# Substitutions in a minibinder against a pyridoxamine 5'-phosphate oxidase domain protein

The target was a pyridoxamine 5'-phosphate oxidase N-terminal domain-containing protein from Alphaproteobacteria.

Target sequence: MPSVFGYDVGEVVETPADLRRLYNAPSRFVGNKVIDHIDELAARFIAQTALVFLSTQRPDGQIDVSPRGDPPGFLKVLGPSLLALPDRLGNNRVDAFENIVRNPQVGLICVIPGHRDTLRISGEARLVRDDGLADMLSVSGKAPQTVLLIKVNRLLSHCPKAFVRGGVWSEDKWPDTSEVPTLAEMMRVHGSLSDSIADLEALVSNDGKERLY

Starting binder sequence: GLSRRERLLRRLERFIERLAKYFEERGNNFMAWVFRLNFKIFIENGPSSSSVENYMKLAKRLARAYQ

The predicted pose of the binder on its target:
Amino acid sequence: MPSVFGYDVGEVVETPADLRRLYNAPSRFVGNKVIDHIDELAARFIAQTALVFLSTQRPDGQIDVSPRGDPPGFLKVLGPSLLALPDRLGNNRVDAFENIVRNPQVGLICVIPGHRDTLRISGEARLVRDDGLADMLSVSGKAPQTVLLIKVNRLLSHCPKAFVRGGVWSEDKWPDTSEVPTLAEMMRVHGSLSDSIADLEALVSNDGKERLY
Amino acid sequence: GLSRRERLLRRLERFIERLAKYFEERGNNFMAWVFRLNFKIFIENGPSSSSVENYMKLAKRLARAYQ
């Protein structure tokens, strides 16, 4: 039995030929759904997008993924190959920007709350400063310091059954979260902090209320 | 009378519409749509006078890129 990450398994699927033996021939229509630009249909989807998962690559080759969220239409279409994504006050933005400065390749998943389908984009990003873009992307009078300009290379609409199976938009399927560790608990344990949970909870609460923009 | 902000917004609106028509007349309906949509979202956010001036400069640069 081959070993994978320390586990003995029955078989490793190693080649595209191995993969094709396990699955029916892929539909040519999947490849034909991929376009290399933003058309009117994609632009209409992007105009309603309120959540984006941004993928970047670290210097060691590992992939980072982080969320970006704003009122619908925050991801701006500037042309048939060009998007603008605002920087917002908050969490781990510096790591993503460090990745992008070194490697401009990015992936996006665009999500419309309550909508089953997603839009997936592959492209190249550059971090810029520009007063006009910053003002265009302002929320509540707060302009971003920087903007990600994203050149679109590949764009694909996709209906991932994951939202259906996970019950993401169905409140009656949401789990009881009472046993889910809080961010404060995870910060304390993972960061080896001596702060009390109550103090960490107060910090997290204030950040979410006072520093969205 | 109109405030300075209101006069700037009217000027910007006329400029955006001229750009949109420029692209429509040349068969570039996509860019016409882009200019109109971005302007609509921009004014809904209640921009200041300085933001309106900066937006005008951005629109000129963006239009030049697709002419």

All structures and outcomes here were computed rather than measured, and real binding may differ.

## R61->K/Y66->F

For binding to the target, R61->K/Y66->F was predicted to be detrimental. In the binder's third helix, K61 preserved the salt bridge that arginine had made with target D130. F66, lacking tyrosine's hydroxyl, still lay against target G79 and P80 and also reached L78. These contacts did not explain the decline, and the starting sequence remained the working design.

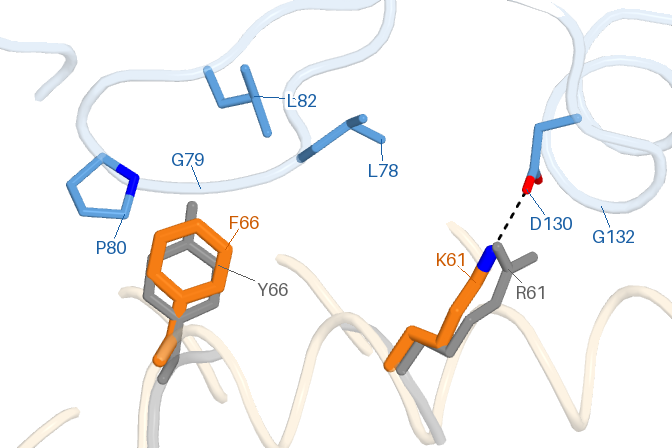
R61->K/Y66->F near target L78, G79, P80 and D130, with old side chains in gray, new ones in orange and target residues in blue. In every panel, a dashed line is a polar contact in that particular model; some don't hold up in repeat predictions, and the text doesn't count them.

## I41->M

With I41->M, the binder was predicted to grip the target better. Isoleucine, in the second helix, had only grazed target G73 and K76. Methionine settled against both and reached A47 too. Its longer, unbranched side chain probably spanned a gap that isoleucine could not fill. This candidate became the working design.

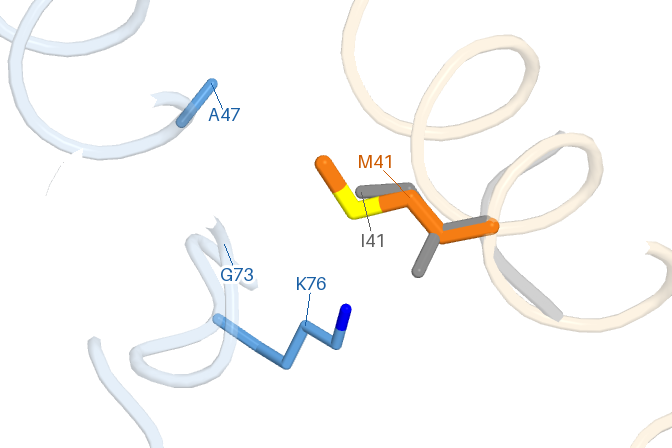
I41->M beside target A47, G73 and K76.

## F30->Y/F42->V

The F30->Y/F42->V candidate's engagement with the target likely faded sharply, and no reliable bound structure emerged. In the binder's second helix, F30 had nestled among target I38, D39, E40, A43, V77, G79 and P80, while F42 rested on M136. The added hydroxyl may have fitted poorly, or valine may have been too short. Neither substitution was kept.

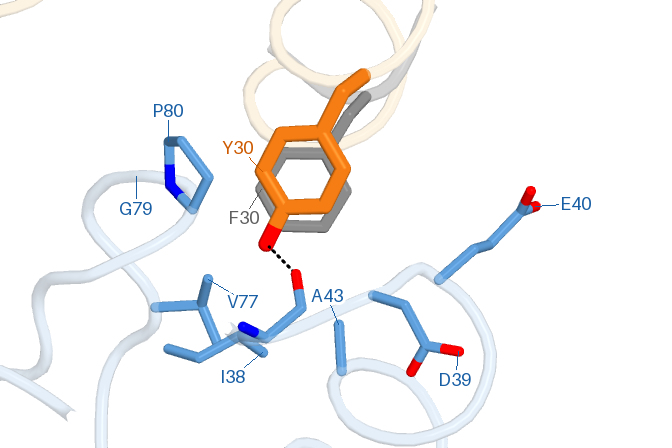
F30->Y with target I38, D39, E40, A43, V77, G79 and P80.

## M31->F/V34->I

M31->F/V34->I yielded a much looser predicted binder. F31 added target P80 to methionine's contact with G79, but I34 touched only V77, whereas valine had also touched L78. Binder F30 lost target V77 and G79, and binder M41 lost K76. The extra bulk may have pried the second helix away from the target's strand. The working design was unchanged.

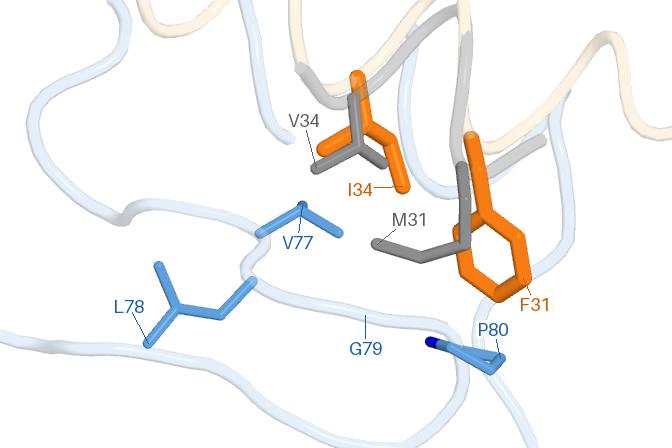
M31->F/V34->I along target V77, L78, G79 and P80.

## F30->S/L62->F

For binding, F30->S/L62->F was predicted to be severely detrimental, and the binder could not be placed with confidence. Small, polar serine offered little to the target surface that F30 had covered. In the third helix, a rigid ring replaced the leucine lying against target L78. Either lost coverage or crowding could have been responsible, and both substitutions were discarded.

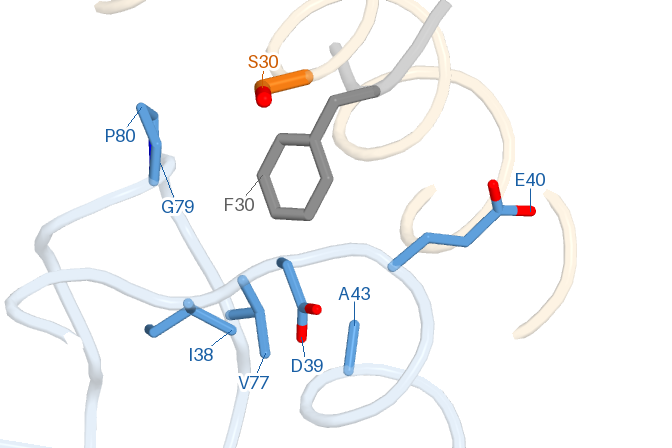
F30->S with target I38, D39, E40, A43, V77, G79 and P80.

## F30->P/S50->R

With F30->P/S50->R, the binder was expected to grip far worse, and its position on the target was uncertain. Proline removed the ring beside target E40 and P80, along with the backbone amide hydrogen. Binder S50, in the third helix, had only brushed target D135. Arginine could in principle pair with that acid, but no dependable structure showed this. The candidate was dropped.

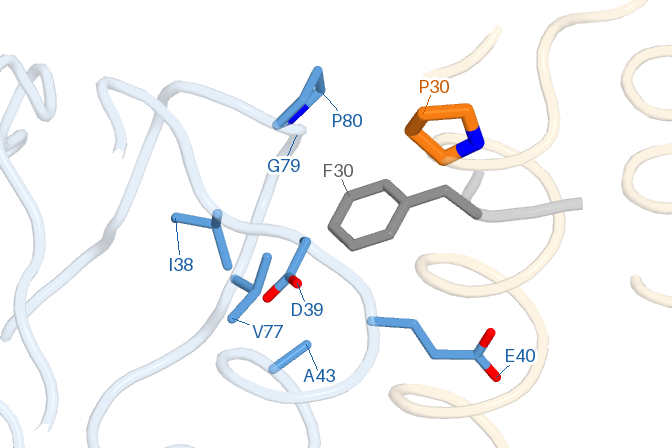
F30->P with target I38, D39, E40, A43, V77, G79 and P80.

## F30->N/R61->K

Engagement by the F30->N/R61->K candidate likely fell steeply, leaving no trustworthy model of the complex. Lysine retained the positive charge that had faced target D130, while asparagine put a polar amide where F30 had met target A43, V77 and P80. The latter was the bigger chemical change, though its effect was not isolated. The working design still carried only I41->M.

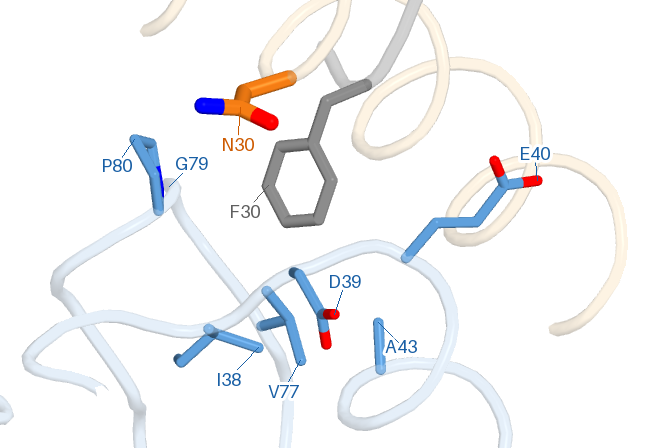
F30->N with target I38, D39, E40, A43, V77, G79 and P80.

## F42->M/L58->N

F42->M/L58->N produced a looser binder in the prediction. M42 did not maintain phenylalanine's contact with target M136. In the third helix, L58 had covered target G132, L133 and M136; asparagine gave up L133 but hydrogen-bonded to D135 and the G132 backbone.

The binder shifted, bringing its W33 against target E40 and its L37 against A43 and A47, while its V34 lost L78 and its M41 lost G73 and K76. The new interactions apparently did not repay the lost nonpolar fit, and the pair was rejected.

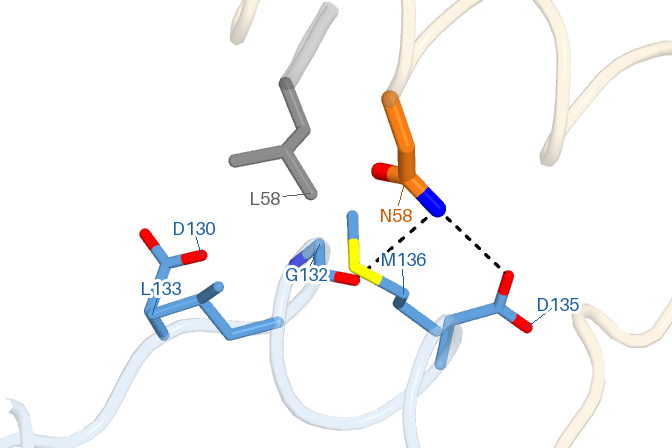
L58->N near target D130, G132, L133, D135 and M136.

## Y66->F

For binding to the target, Y66->F alone was predicted to be neutral and was not adopted. Phenylalanine again kept target G79 and P80 and added L78, suggesting that the hydroxyl mattered little. This cast suspicion on lysine in the earlier R61->K/Y66->F candidate, although that comparison preceded I41->M.

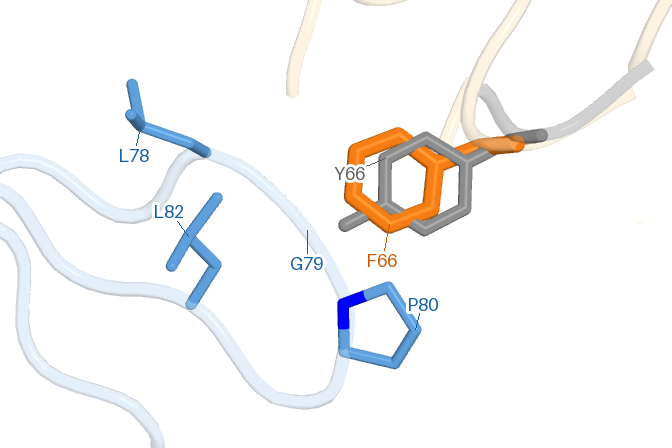
Y66->F beside target L78, G79, P80 and L82.

## F30->L/N45->E

With F30->L/N45->E, the modelled grip on the target improved. Leucine covered less than phenylalanine, retaining target E40 and P80, but its backbone now hydrogen-bonded to E40. Farther along the second helix, N45 had skimmed target S138, whereas the longer glutamate hydrogen-bonded to the backbone of S140.

Binder M41 lost target K76, and binder F42 lost M136. The new hydrogen bonds may have outweighed these losses, though neither substitution could be credited separately. Both entered the working design.

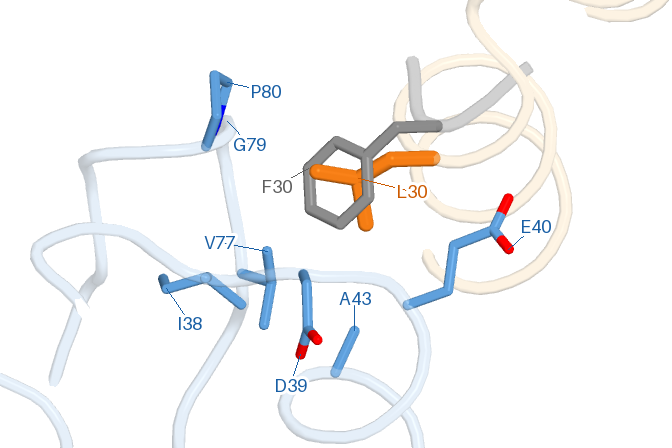
F30->L with target I38, D39, E40, A43, V77, G79 and P80.

## R61->H/Y66->F

The R61->H/Y66->F candidate's engagement likely remained steady. Histidine gave up the salt bridge to target D130 and found no lasting partner, while F66 added target L82 to G79 and P80. The salt bridge therefore seemed dispensable in this setting, unless the ring's extra contact compensated. The working design kept R61 and Y66.

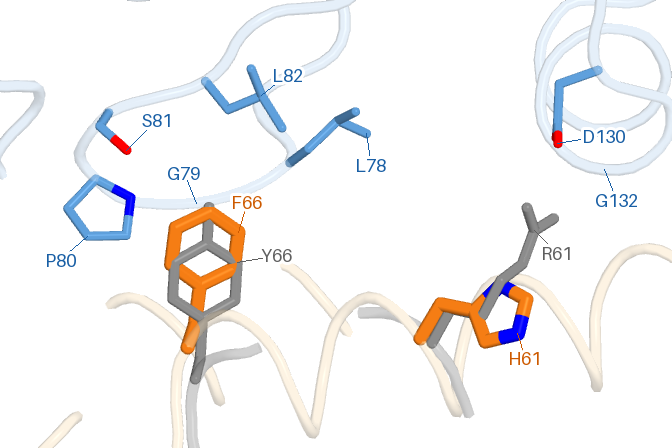
R61->H/Y66->F near target L78, G79, P80, L82 and D130.

## E45->R/Y66->Q

E45->R/Y66->Q gave a binder predicted to hold more loosely. Arginine exchanged glutamate's hydrogen bond to target S140 for bonds to the backbones of M136 and S138, but brought a positive charge close to target K76. Q66 only skirted L78, G79 and P80 on the target. Binder V34 also lost target L78, and binder F42 lost D135. Repulsion and poorer packing were both plausible causes, and the pair was set aside.

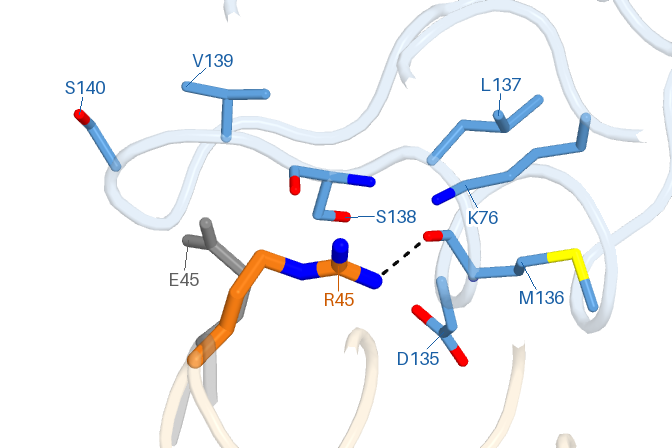
E45->R near target K76, M136, S138 and S140.

## L19->I/Y66->N

For binding, L19->I/Y66->N was predicted to be beneficial. Position 19, in the binder's first helix, had no persistent target contact with either residue. N66 traded tyrosine's packing against target G79 and P80 for a hydrogen bond to the L78 backbone, while binder V34 lost L78. Asparagine's short amide may have suited the strand's edge, although an indirect contribution from I19 remained possible. Both substitutions were carried forward.

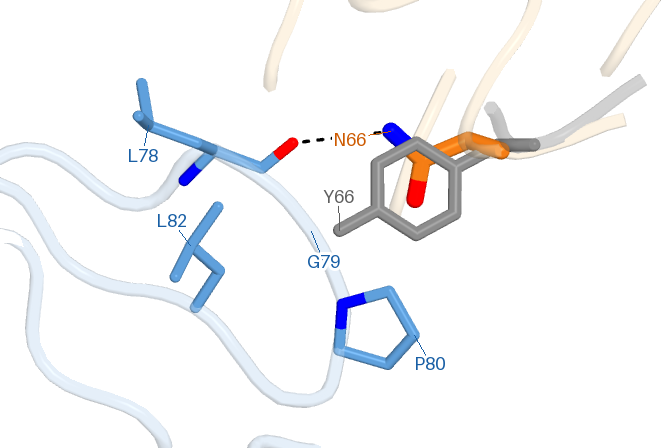
Y66->N beside target L78, G79, P80 and L82.

## L30->H/F42->D

With L30->H/F42->D, the predicted grip was far worse, and no convincing bound arrangement appeared. Histidine introduced a polar ring where leucine had met target E40 and P80. Aspartate replaced a phenylalanine that now lay against target D135, potentially setting two negative charges side by side. Either could have disrupted the interface, and neither was retained.

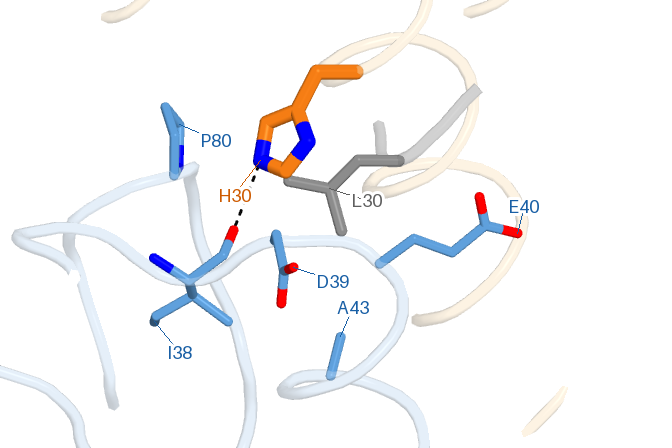
L30->H with target I38, D39, E40, A43 and P80.

## N38->Y/L62->Y

The N38->Y/L62->Y candidate's engagement likely weakened greatly. Like asparagine, Y38 in the second helix hydrogen-bonded to the target's V77 backbone and touched M136, and it added packing against K76 and V77. Y62 kept target L78 and gained L133.

Elsewhere, binder F42 lost target D135, and the hydrogen bonds from binder E45 to S140 and binder S51 to D135 disappeared. The larger rings may have gained local contact by displacing the rest of the interface. The working design stayed as it was.

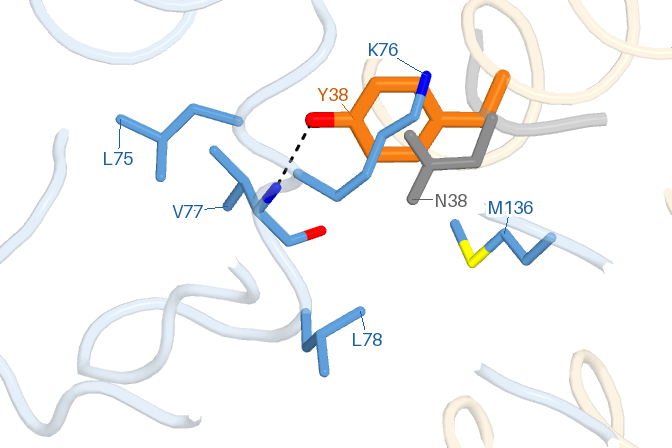
N38->Y near target K76, V77, L78 and M136.

## E45->Q/L58->R

E45->Q/L58->R yielded a far looser predicted binder, with no reliable placement on the target. Glutamine removed the charge from a side chain that had lain along target S138 and V139 and bonded to S140. Arginine put a long, charged group where leucine had fitted against target G132, L133 and M136. That mismatch seemed the likelier cause, but it was not tested alone. The candidate was discarded.

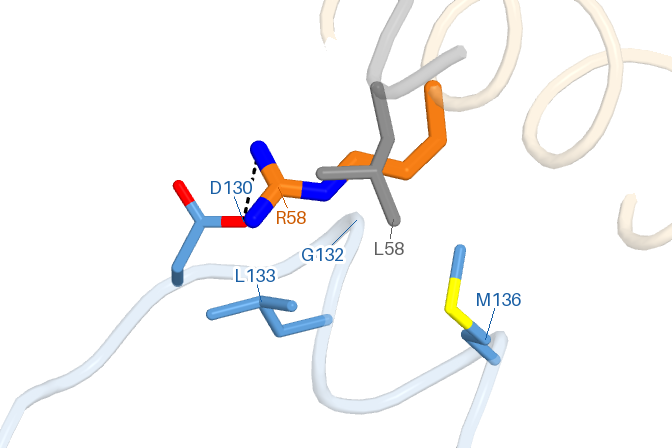
L58->R near target D130, G132, L133 and M136.

## F42->P/R61->I

For binding, F42->P/R61->I was computed to be strongly detrimental. Neither new residue held a target contact, so the packing against D135 and the salt bridge to D130 were gone. Binder V34, F39 and Y55 gained target L78, M136 and D135, respectively, but binder M41 lost G73, E45 its bond to S140, and S51 its contact with D135. Since histidine had been tolerated at position 61, proline within the second helix was the stronger suspect. Neither substitution was kept.

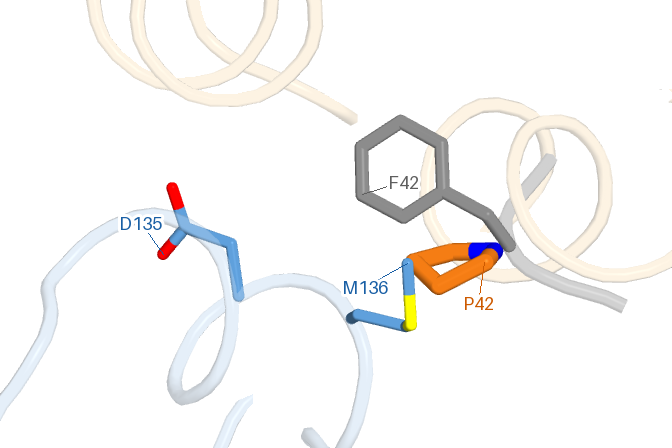
F42->P beside target D135 and M136.

## F42->N

With F42->N alone, the binder was predicted to grip the target far worse. Asparagine lost the ring's contact with target D135 and scarcely reached M136. As in the proline candidate, binder F39 gained target M136 and Y55 gained D135, while binder M41 lost G73 and E45 its bond to S140. Binder S51 also lost its hydrogen bond to target D135. The ring thus appeared to support contacts well beyond its own, and the working design retained F42.

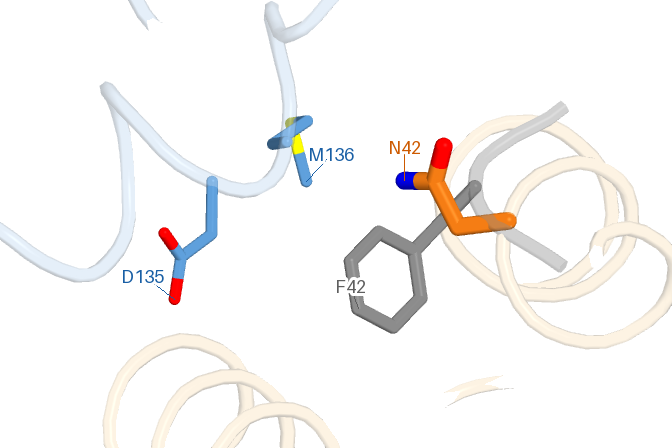
F42->N beside target D135 and M136.

## The resulting design

The best design carried L19->I/F30->L/I41->M/N45->E/Y66->N. It was predicted to bind far better than the starting sequence, with a confidently modelled interface.

Final binder sequence: GLSRRERLLRRLERFIERIAKYFEERGNNLMAWVFRLNFKMFIEEGPSSSSVENYMKLAKRLARANQ

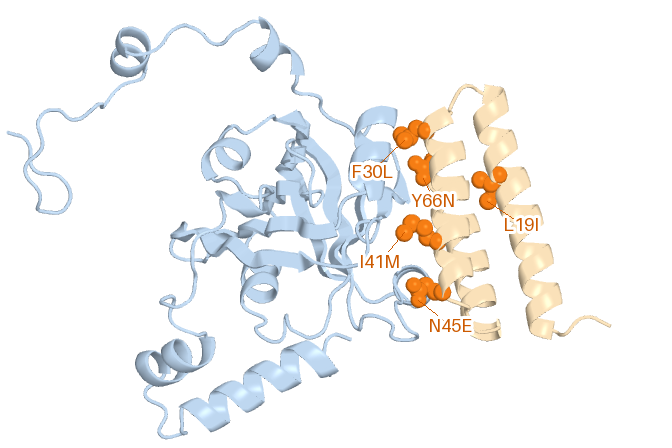
The final complex, with the target in pale blue, the binder in pale orange and the substituted side chains as orange spheres.

## What the target wanted from a binder

The predictions favored an interface carried by the binder's second and third helices, with closely fitted nonpolar side chains. These included leucine or phenylalanine at 30 near target E40 and P80, methionine at 41 by G73, and phenylalanine at 42 by D135. Leucines at 58 and 62 covered the target's G132, L133 and M136 patch and L78, respectively. The clearest evidence concerned M41 and F42, since both positions were changed singly.

Polar groups were favored where they could reach the target backbone: binder N38 to V77, E45 to S140 and N66 to L78. Binder S51 and N54 also hydrogen-bonded to target D135, whereas the salt bridge from binder R61 to D130 appeared less important.

The predictions argued against replacing binder F42. With less certainty, because the substitutions came in pairs, they disfavored polar residues or proline at 30, polar or charged residues at 58, positive charge at 45 near target K76, and added bulk at 31, 34, 38 and 62. New local contacts were most promising when the rest of the modelled interface stayed largely in place.